Mutating an antibody Fv against a Mor transcription activator domain-containing protein

A tyrosine on a loop of the target, a Mor transcription activator domain-containing protein, sat ringed by heavy-chain side chains in the starting complex. Beside it, the light chain met a patch of further tyrosines and charged residues. All structures and binding effects described here were predicted by computation, not measured in a laboratory.

Target sequence: MSYKKAIHILPEELLELIQEYVDGECIYIPRKSNNKKEWGSNTPTREELSIRNMQIYEDYQVGYDLQYLSEKYYLSLKSIQRIVLQEKRKDI

Starting Fv: VH: QVQLQESGPGLVKPSQTLSLTCSFSGFSLGYILSFIGWIRQPSGKGLEWLAHILLFGKEHYNPSLKSRLTISKDTSKNQVSLKITSVTAADTAVYFCAHGRQPYSSFDYWGQGTLVTVSS VL: DIQMTQSTSSLSASVGDRVTITCRASQSVYRDFNWYQQKPGKAVKLLIYYVNRLQSGVPSRFSGSGSGTDYTLTISSLQQEDFATYFCQQDYGGLYTFGQGTKLEIK

Co-folded model of the target and the binder:
Amino acid sequence: MSYKKAIHILPEELLELIQEYVDGECIYIPRKSNNKKEWGSNTPTREELSIRNMQIYEDYQVGYDLQYLSEKYYLSLKSIQRIVLQEKRKDI
Amino acid sequence: QVQLQESGPGLVKPSQTLSLTCSFSGFSLGYILSFIGWIRQPSGKGLEWLAHILLFGKEHYNPSLKSRLTISKDTSKNQVSLKITSVTAADTAVYFCAHGRQPYSSFDYWGQGTLVTVSS
Amino acid sequence: DIQMTQSTSSLSASVGDRVTITCRASQSVYRDFNWYQQKPGKAVKLLIYYVNRLQSGVPSRFSGSGSGTDYTLTISSLQQEDFATYFCQQDYGGLYTFGQGTKLEIK
């Protein structure tokens, strides 16, 4: 059995959400059920994550404070700040 | 195509526990902040949000009712359940389940609702 | 708690009219504001989210506007199928509250 690095497989936002529960540890992710309709049967695309980041930046531009966005999106304040900076650079 | 259907007892006696089940299908699990919520409407009155649960298990409750509410999910069955303890006539309402997607937290698809009457 | 007030409980109008329904929040909800339509015997339908964004499948005659505490739903040319009850809703701060509804009736 080999370990896979979460940062190479999982979207950053999902990884940060997982880190609210488990941080700096190895976890086992079980195989999908026979129904293939359970959690993880449809992983988020890069497009869906990009839309989420655009929505975070749109909220920032409207005047939401960063602490509120951290709570609303279930992301660390550091991740919210980084996303806002990344989206701002795309506007320039 | 998103579809939701509520299932409930129809009639419940005062002081008992009301149990509701939402069965759902058709929405994408690709957006990690998808959730199922419960909203009720007493006859001739407005809508009242009760609770919602995200696919990863985070629960949110209406604070005025939180002590009486328990929301839970069974992802293998695509079901979300709500329990309301110690019911009174004030809990008589049509109960809806609805799908939503953070961050906008709007309820974009609703079930048809199920009537629950609390009566002796 | 944030209270949502729809000052008009019932409104009469004719097919083809321009109709405006208003909603006031007890404090600023920024853009965490939505509109729903309810017809008897049918599922509740999301019309507008994030103040002014049209839900998929909703006709373009519906529009939303507002900011802070004052919000409006506009139907530019009323159709027969638009007679229903309309609810505003806020989702700011993790608490969800609805207006009491505005029933739109045929004149």
């Amino acid at each position: 059995m080999s370990y896979k690095k979460a940062i190479h497989i999982l979207p950053e936002e999902l990884l940060e959400l997982i880190q609210e529960y488990v941080d700096g540890e190895c976890i086992y992710i079980p195989r999908k059920s026979n129904n293939k309709k359970e959690w993880g049967s449809n992983t988020p695309t890069r497009e869906e994550l990009s839309i989420r980041n655009m929505q975070i930046y749109e909220d920032y531009q409207v005047g939401y404070d960063l602490q509120y966005l951290s709570e609303k999106y279930y992301l660390s304040l550091k991740s919210i700040q980084r996303i806002v900076l990344q989206e701002k650079r795309k506007d320039i | 195509q998103v579809q939701l259907q509520e299932s409930g007892p129809g009639l419940v006696k005062p002081s008992q526990t009301l149990s509701l089940t939402c069965s759902f299908s058709g929405f994408s699990l690709g957006y990690i902040l998808s959730f199922i919520g419960w909203i009720r409407q007493p006859s001739g009155k407005g809508l009242e949000w009760l609770a919602h649960i995200l696919l990863f298990g985070k629960e949110h409750y209406n604070p005025s009712l939180k002590s009486r509410l328990t929301i839970s999910k069974d992802t293998s069955k695509n079901q979300v359940s709500l329990k309301i303890t110690s019911v009174t006539a004030a809990d008589t309402a049509v109960y809806f389940c609805a799908h939503g997607r953070q961050p906008y937290s709007s309820f974009d698809y609703w079930g048809q609702g199920t009537l629950v009457t609390v009566s002796s | 708690d944030i209270q949502m007030t729809q000052s008009t409980s019932s409104l009469s109008a004719s097919v083809g009219d321009r109709v405006t329904i208003t909603c006031r929040a007890s404090q600023s909800v920024y853009r965490d504001f939505n509109w729903y339509q309810q017809k008897p015997g049918k599922a509740v339908k999301l019309l507008i989210y994030y103040v002014n964004r049209l839900q998929s499948g909703v006709p373009s005659r519906f529009s939303g506007s507002g900011s802070g505490t004052d919000y409006t739903l506009t139907i530019s040319s009323l159709q027969q199928e638009d007679f229903a009850t309309y609810f505003c809703q806020q989702d700011y701060g993790g608490l969800y509250t609805f207006g009491q509804g505005t029933k739109l009736e045929i004149k």

Numbering runs sequentially along each chain, not by an antibody scheme. The ringed tyrosine was target Y74. Each step mutated the template, meaning the best design so far.

Step 1 made light-chain D32→R in CDR-L1, where the aspartate had hydrogen-bonded to target Y64 and Y68 and formed a salt bridge with K72. The mutation was predicted to destabilize the complex and was dropped. No reliable pose emerged, but placing a positive charge beside a lysine probably turned attraction into repulsion.

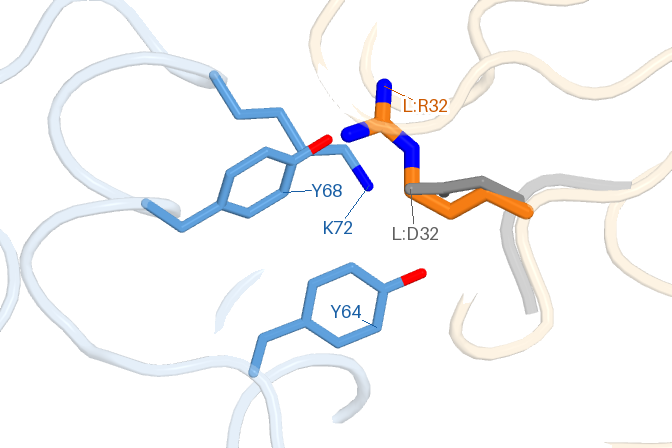
Light-chain D32→R overlaid on the earlier pose, with the old side chain gray, the new one orange, and target Y64, Y68 and K72 blue. Throughout, dashed lines are the polar contacts of just the one model drawn; the description keeps to bonds found in a majority of the models.

Step 2 combined heavy-chain G30→H, L33→I and F56→S with light-chain Y92→H. The glycine had grazed the target around P44, while the leucine touched target Y73 and Y74, the phenylalanine Y74, and the tyrosine Y64 and Y68. The predicted effect was destabilizing, so the template stayed. The variant could not be placed confidently; thinner coverage of the target's tyrosines was one plausible cause.

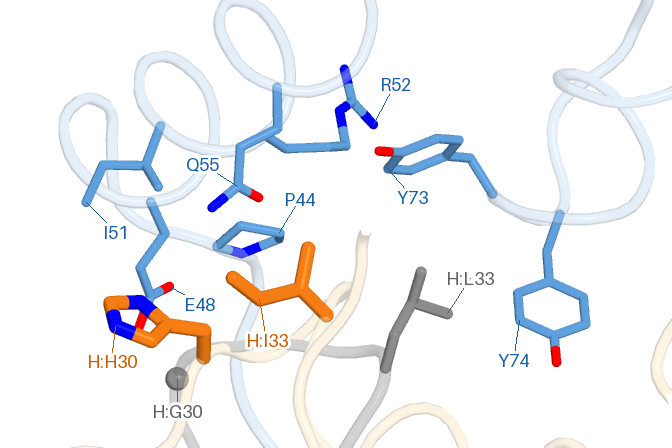
Heavy-chain G30→H and L33→I near target P44, E48, Y73 and Y74.

Step 3 tried heavy-chain K58→F, Q102→Y and P103→Q with light-chain R31→M. On the target, the lysine had touched Y74, the glutamine had brushed K72 and Y74, the proline had met Q55, and the arginine V62 and Y64. This set was predicted to destabilize the complex greatly. Without a trustworthy pose, the loss could not be traced to any one mutation.

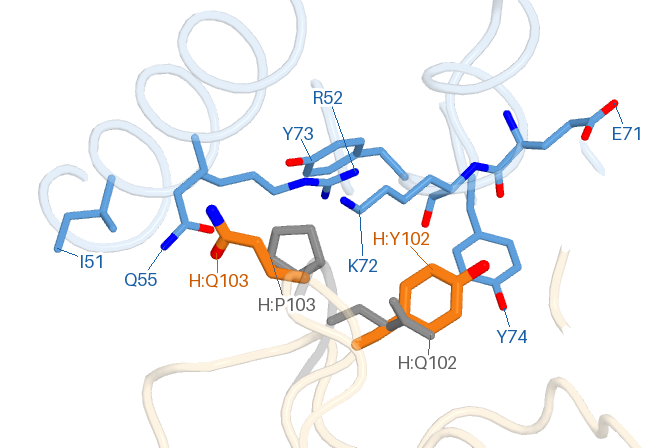
Heavy-chain P103→Q and Q102→Y overlaid on the earlier pose beside target Q55, K72, Y73 and Y74.

Step 4 made heavy-chain S106→N at a CDR-H3 position with no lasting target contact. It was predicted to stabilize the complex, and the variant became the template. The asparagine made no steady contact either, but light-chain Y50 gained a hydrogen bond to target Q55. The benefit may have been indirect, perhaps through the shape of the loop.

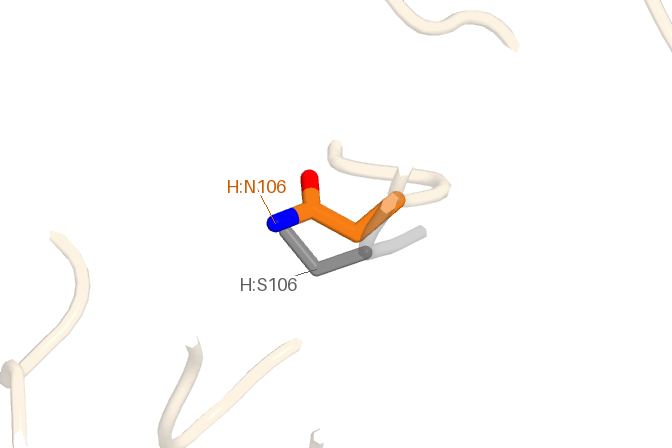
Heavy-chain S106→N, with no target residue close enough to draw.

Step 5 introduced heavy-chain L55→W in CDR-H2, where leucine had rested against target W39 and G40. Predicted stability was essentially unchanged, and leucine stayed. Tryptophan touched the same residues, so its extra bulk apparently added little.

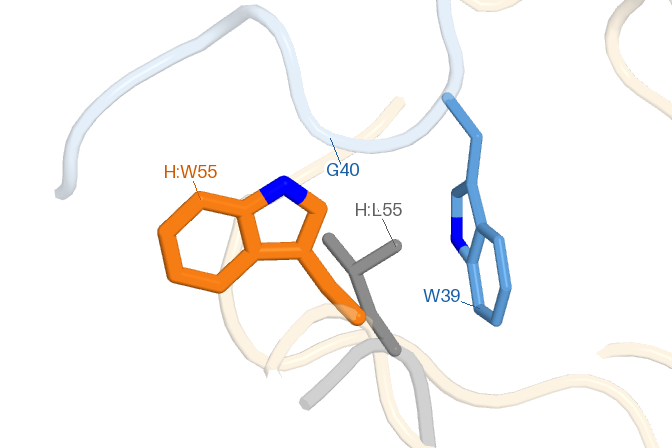
Heavy-chain L55→W beside target W39 and G40.

Step 6 joined heavy-chain F35→L and L55→F to light-chain Y30→D and D32→I. Both heavy-chain residues had lain near target W39; the tyrosine had touched target Y64, and the aspartate had bonded to Y64, Y68 and K72. A large destabilization was predicted, with no dependable pose. Losing the aspartate's salt bridge may have contributed, as in step 1.

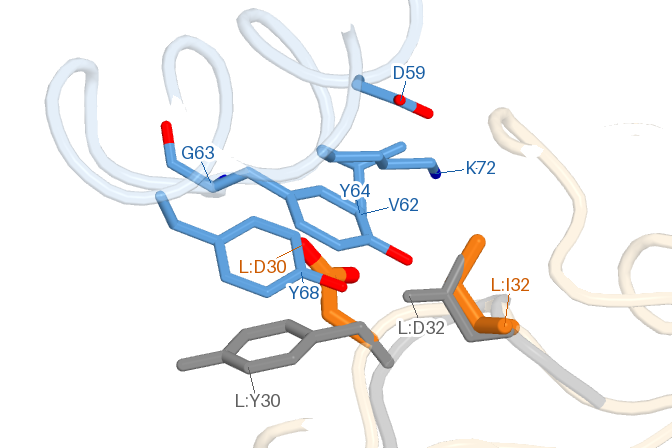
Light-chain D32→I and Y30→D overlaid on the earlier pose near target Y64, Y68 and K72.

Step 7 made heavy-chain Y31→N in CDR-H1, replacing a ring that lay against target P44 and E48. This was predicted to destabilize the complex strongly. Asparagine only skimmed that stretch, and several heavy-chain contacts with target W39 vanished while others formed elsewhere. The small amide probably could not replace the ring's broad surface.

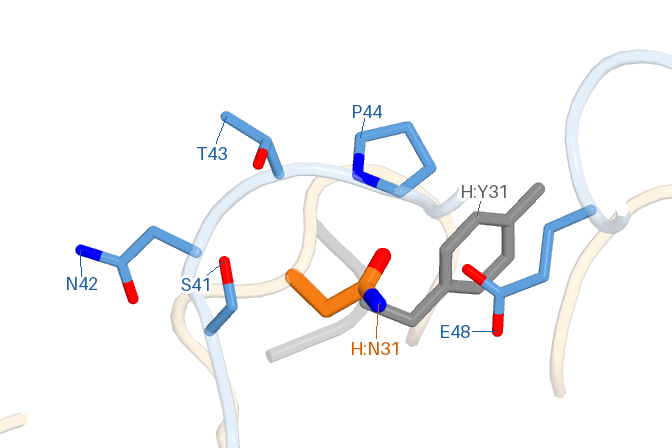
Heavy-chain Y31→N near target N42, T43, P44 and E48.

Step 8 tested light-chain G93→L in CDR-L3, where the glycine backbone hydrogen-bonded to target Y68. The complex was predicted to be about as stable as before, and glycine remained. Leucine kept the bond and leaned on the same tyrosine, suggesting room for a side chain but little reward.

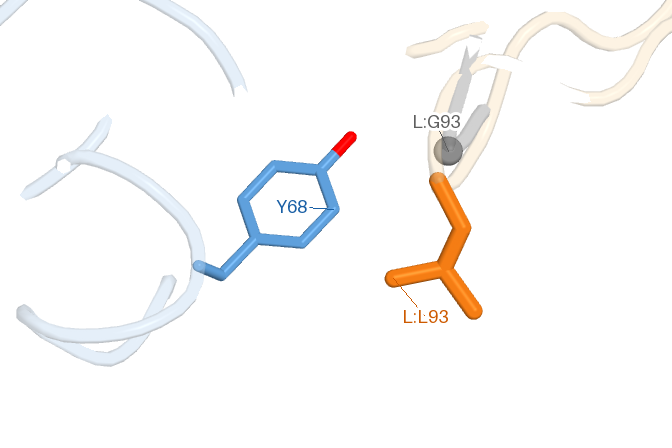
Light-chain G93→L beside target Y68.

Step 9 made heavy-chain Y31→R, again replacing the ring against target P44 and E48. The prediction was a far less stable complex, with no well-defined pose. Although arginine could in principle pair with the glutamate, both substitutions here suggested that the aromatic ring mattered more.

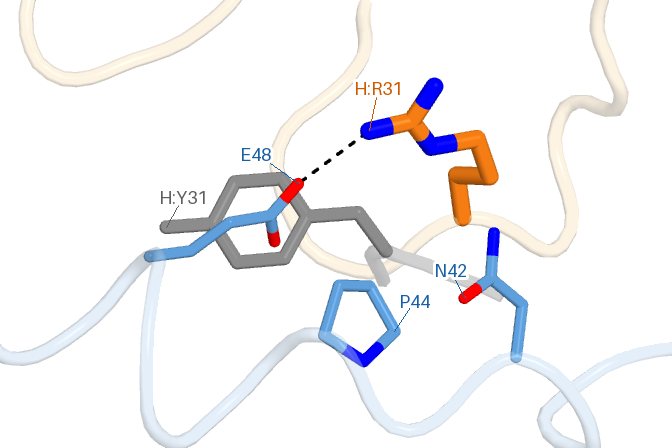
Heavy-chain Y31→R near target N42, P44 and E48.

Step 10 combined heavy-chain I32→F, L55→W, Q102→I and P103→M. On the target, the isoleucine had scarcely reached P44, the leucine had touched W39 and G40, the glutamine had hydrogen-bonded to the Y73 backbone, and the proline had met I51, R52 and Q55. Together they were predicted to stabilize the complex greatly, and all entered the template.

The pose shifted. Heavy-chain F32 settled against target P44, E48, L49 and R52, and heavy-chain I102 against target Y74. Heavy-chain M103 contacted target I51, Q55 and Y73, with a backbone hydrogen bond to K72, whereas heavy-chain W55 merely brushed target Y74. Light-chain Y30 gained hydrogen bonds to target D65, and heavy-chain contacts with target W39 were lost. Better nonpolar packing along the target's helices probably helped, though this step could not apportion the credit.

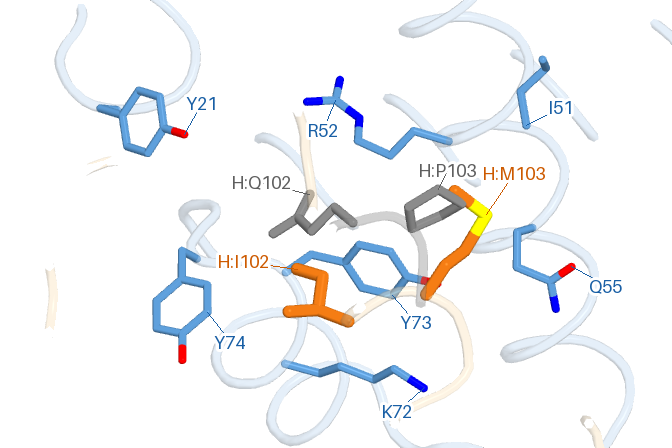
Heavy-chain P103→M and Q102→I among target I51, Q55, K72, Y73 and Y74.

Step 11 made heavy-chain L54→D in CDR-H2, where leucine flanked target Y74. It was predicted to destabilize the complex. Aspartate kept the contact and added a hydrogen bond, but bonds from heavy-chain Y104 to target Q55 and from light-chain Y30 to target D65 disappeared. Partly burying a charge likely cost more than the new bond returned.

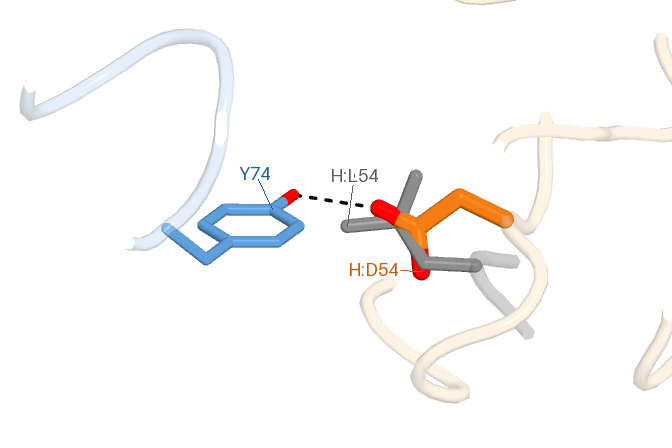
Heavy-chain L54→D beside target Y74.

Step 12 paired heavy-chain F56→Y and I102→Q with light-chain D91→F and Y92→V. Both heavy-chain residues had touched target Y74, and both light-chain residues target Y68, the aspartate only faintly. The set was predicted to be strongly destabilizing. In a shifted pose, heavy-chain Y56 moved to target N42 and P44, heavy-chain Q102 to target K72 and Y73, and light-chain F91 reached target E71 and K72. A looser enclosure of target Y74 may have outweighed these contacts.

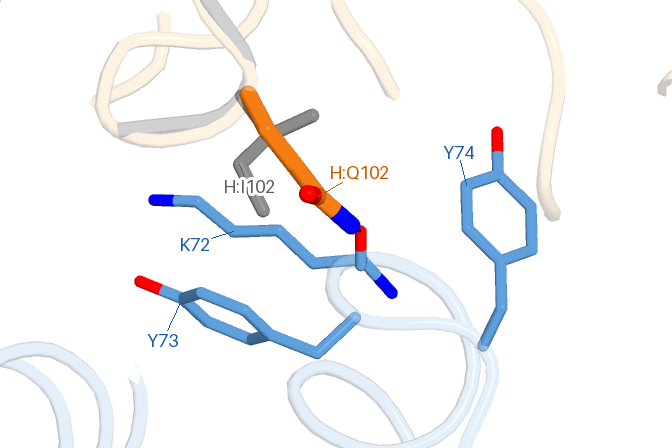
Heavy-chain I102→Q near target K72, Y73 and Y74, with the old binder overlaid on the new pose.

Step 13 made the reversion heavy-chain F32→I, removing the ring from target P44, E48, L49 and R52. Predicted stability fell. The pose moved, isoleucine only grazed target G40 and N42, and light-chain Y30 lost its bonds to target D65. This single mutation implied that the phenylalanine supplied part of the gain in step 10, probably by anchoring the pose.

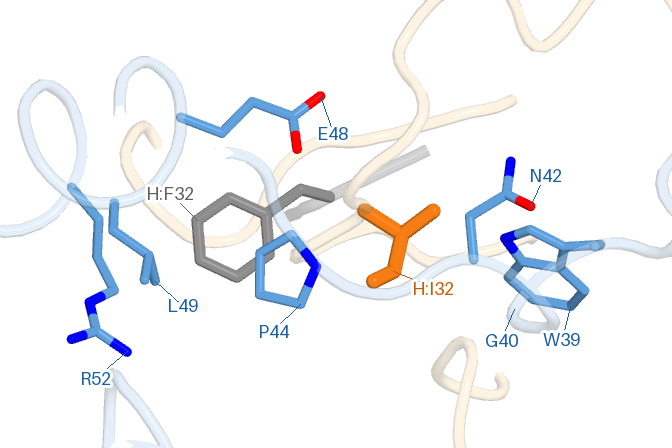
Heavy-chain F32→I near target P44, E48, L49 and R52.

Step 14 combined heavy-chain M103→F with light-chain Y30→S, R31→I and R53→N. The methionine had lain among target I51, Q55 and Y73. The tyrosine and its neighboring arginine had covered target V62, Y64, D65 and Y68, while light-chain R53 bonded to target Q55 and formed a salt bridge with E58. The complex was predicted to be much less stable, and its geometry was uncertain. Crowding by the rigid ring and lost polar bonds were both possible causes.

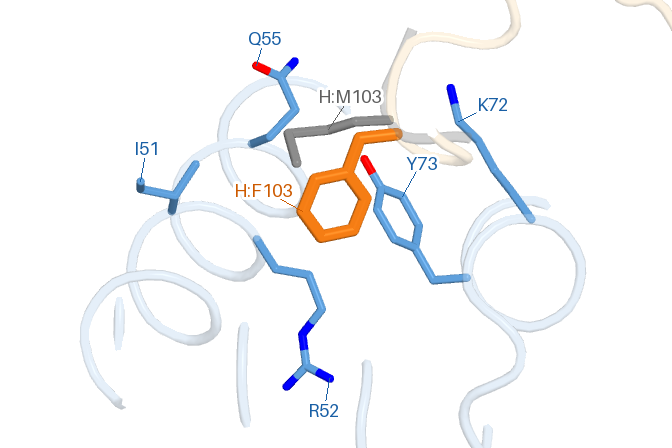
Heavy-chain M103→F overlaid on the earlier pose among target I51, Q55, K72 and Y73.

Step 15 tried heavy-chain F32→V, I102→L and S105→I with light-chain G93→H. The old residues had respectively touched the target's P44 and L49 patch, Y74, K72 (lightly) and Y68. These mutations were predicted to destabilize the complex greatly. Each new side chain found contacts, but the pose shifted and valine reached only target N42, T43 and P44. Losing the ring again seemed a likely contributor.

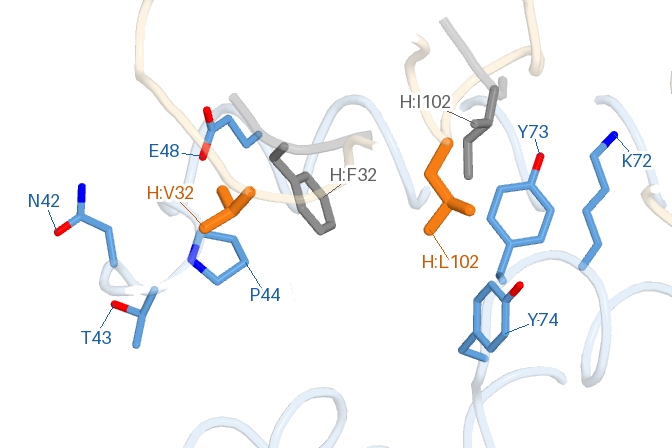
Heavy-chain F32→V and I102→L near target N42, P44, Y73 and Y74.

Step 16 brought together heavy-chain G30→H and I102→D with light-chain Y92→K and G93→Y. The heavy-chain glycine had skimmed target N42, the isoleucine had pressed on target Y74, and both light-chain residues had engaged target Y68. A large destabilization was predicted. Histidine reached target E38 and N42, and the Y68 contacts persisted, but aspartate hardly touched Y74. Trading nonpolar contact for a charge may have been costly, though it was not tested alone.

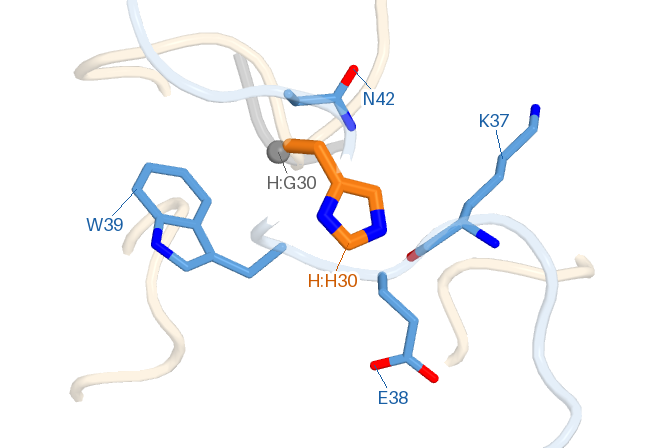
Heavy-chain G30→H near target K37, E38, W39 and N42.

Step 17 made heavy-chain Y31→N and F32→Y with light-chain Y30→F and R31→W. The heavy-chain tyrosine had hydrogen-bonded to target E48, beside the phenylalanine's patch; the light-chain tyrosine had bonded to target D65, and the arginine had touched V62 and Y64. The combination was predicted to destabilize the complex. Heavy-chain Y32 kept the ring contacts and added a hydrogen bond to target R52, but the bonds to target E48 and D65 were gone and packing around Y64 thinned. Those losses probably outweighed the gain.

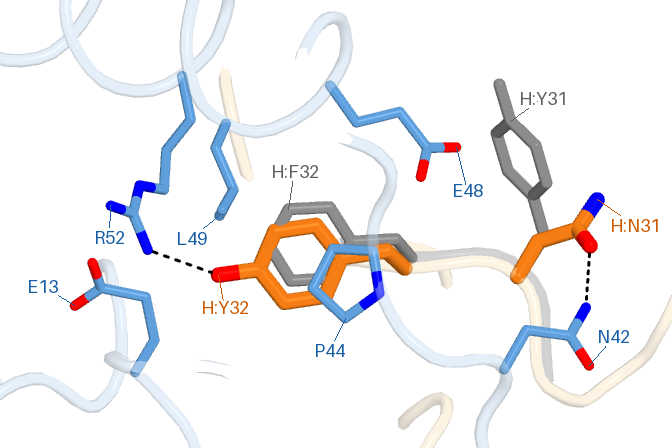
Heavy-chain F32→Y and Y31→N near target N42, P44, E48, L49 and R52.

The best design was the template from step 10, carrying heavy-chain I32→F, L55→W, Q102→I, P103→M and S106→N with an unchanged light chain. Its interface was modelled confidently, and its complex was predicted to be far more stable than the starting one.

Final Fv: VH: QVQLQESGPGLVKPSQTLSLTCSFSGFSLGYFLSFIGWIRQPSGKGLEWLAHILWFGKEHYNPSLKSRLTISKDTSKNQVSLKITSVTAADTAVYFCAHGRIMYSNFDYWGQGTLVTVSS VL: DIQMTQSTSSLSASVGDRVTITCRASQSVYRDFNWYQQKPGKAVKLLIYYVNRLQSGVPSRFSGSGSGTDYTLTISSLQQEDFATYFCQQDYGGLYTFGQGTKLEIK

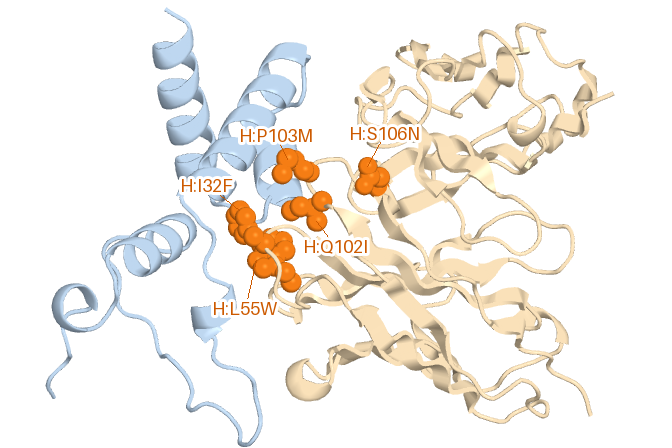
The whole final complex, with the target pale blue, the binder pale orange, and side chains that differ from the start as orange spheres.

The predictions favored aromatic rings at heavy-chain 31 and 32, facing the target around P44 and E48, and nonpolar side chains at heavy-chain 54, 56 and 102 around target Y74. They also favored methionine at heavy-chain 103, between target I51, Q55 and Y73, and asparagine at heavy-chain 106, outside the direct contacts. Support for heavy-chain 56, 102 and 103 came only from combined mutations. On the light chain, they favored D32 opposite target K72 and, less directly, Y30 with its hydroxyl available to target D65. They disfavored shrinking the heavy-chain rings, placing aspartate against target Y74, and breaking the salt bridge to target K72. An added contact or hydrogen bond did not by itself make the predicted complex more stable.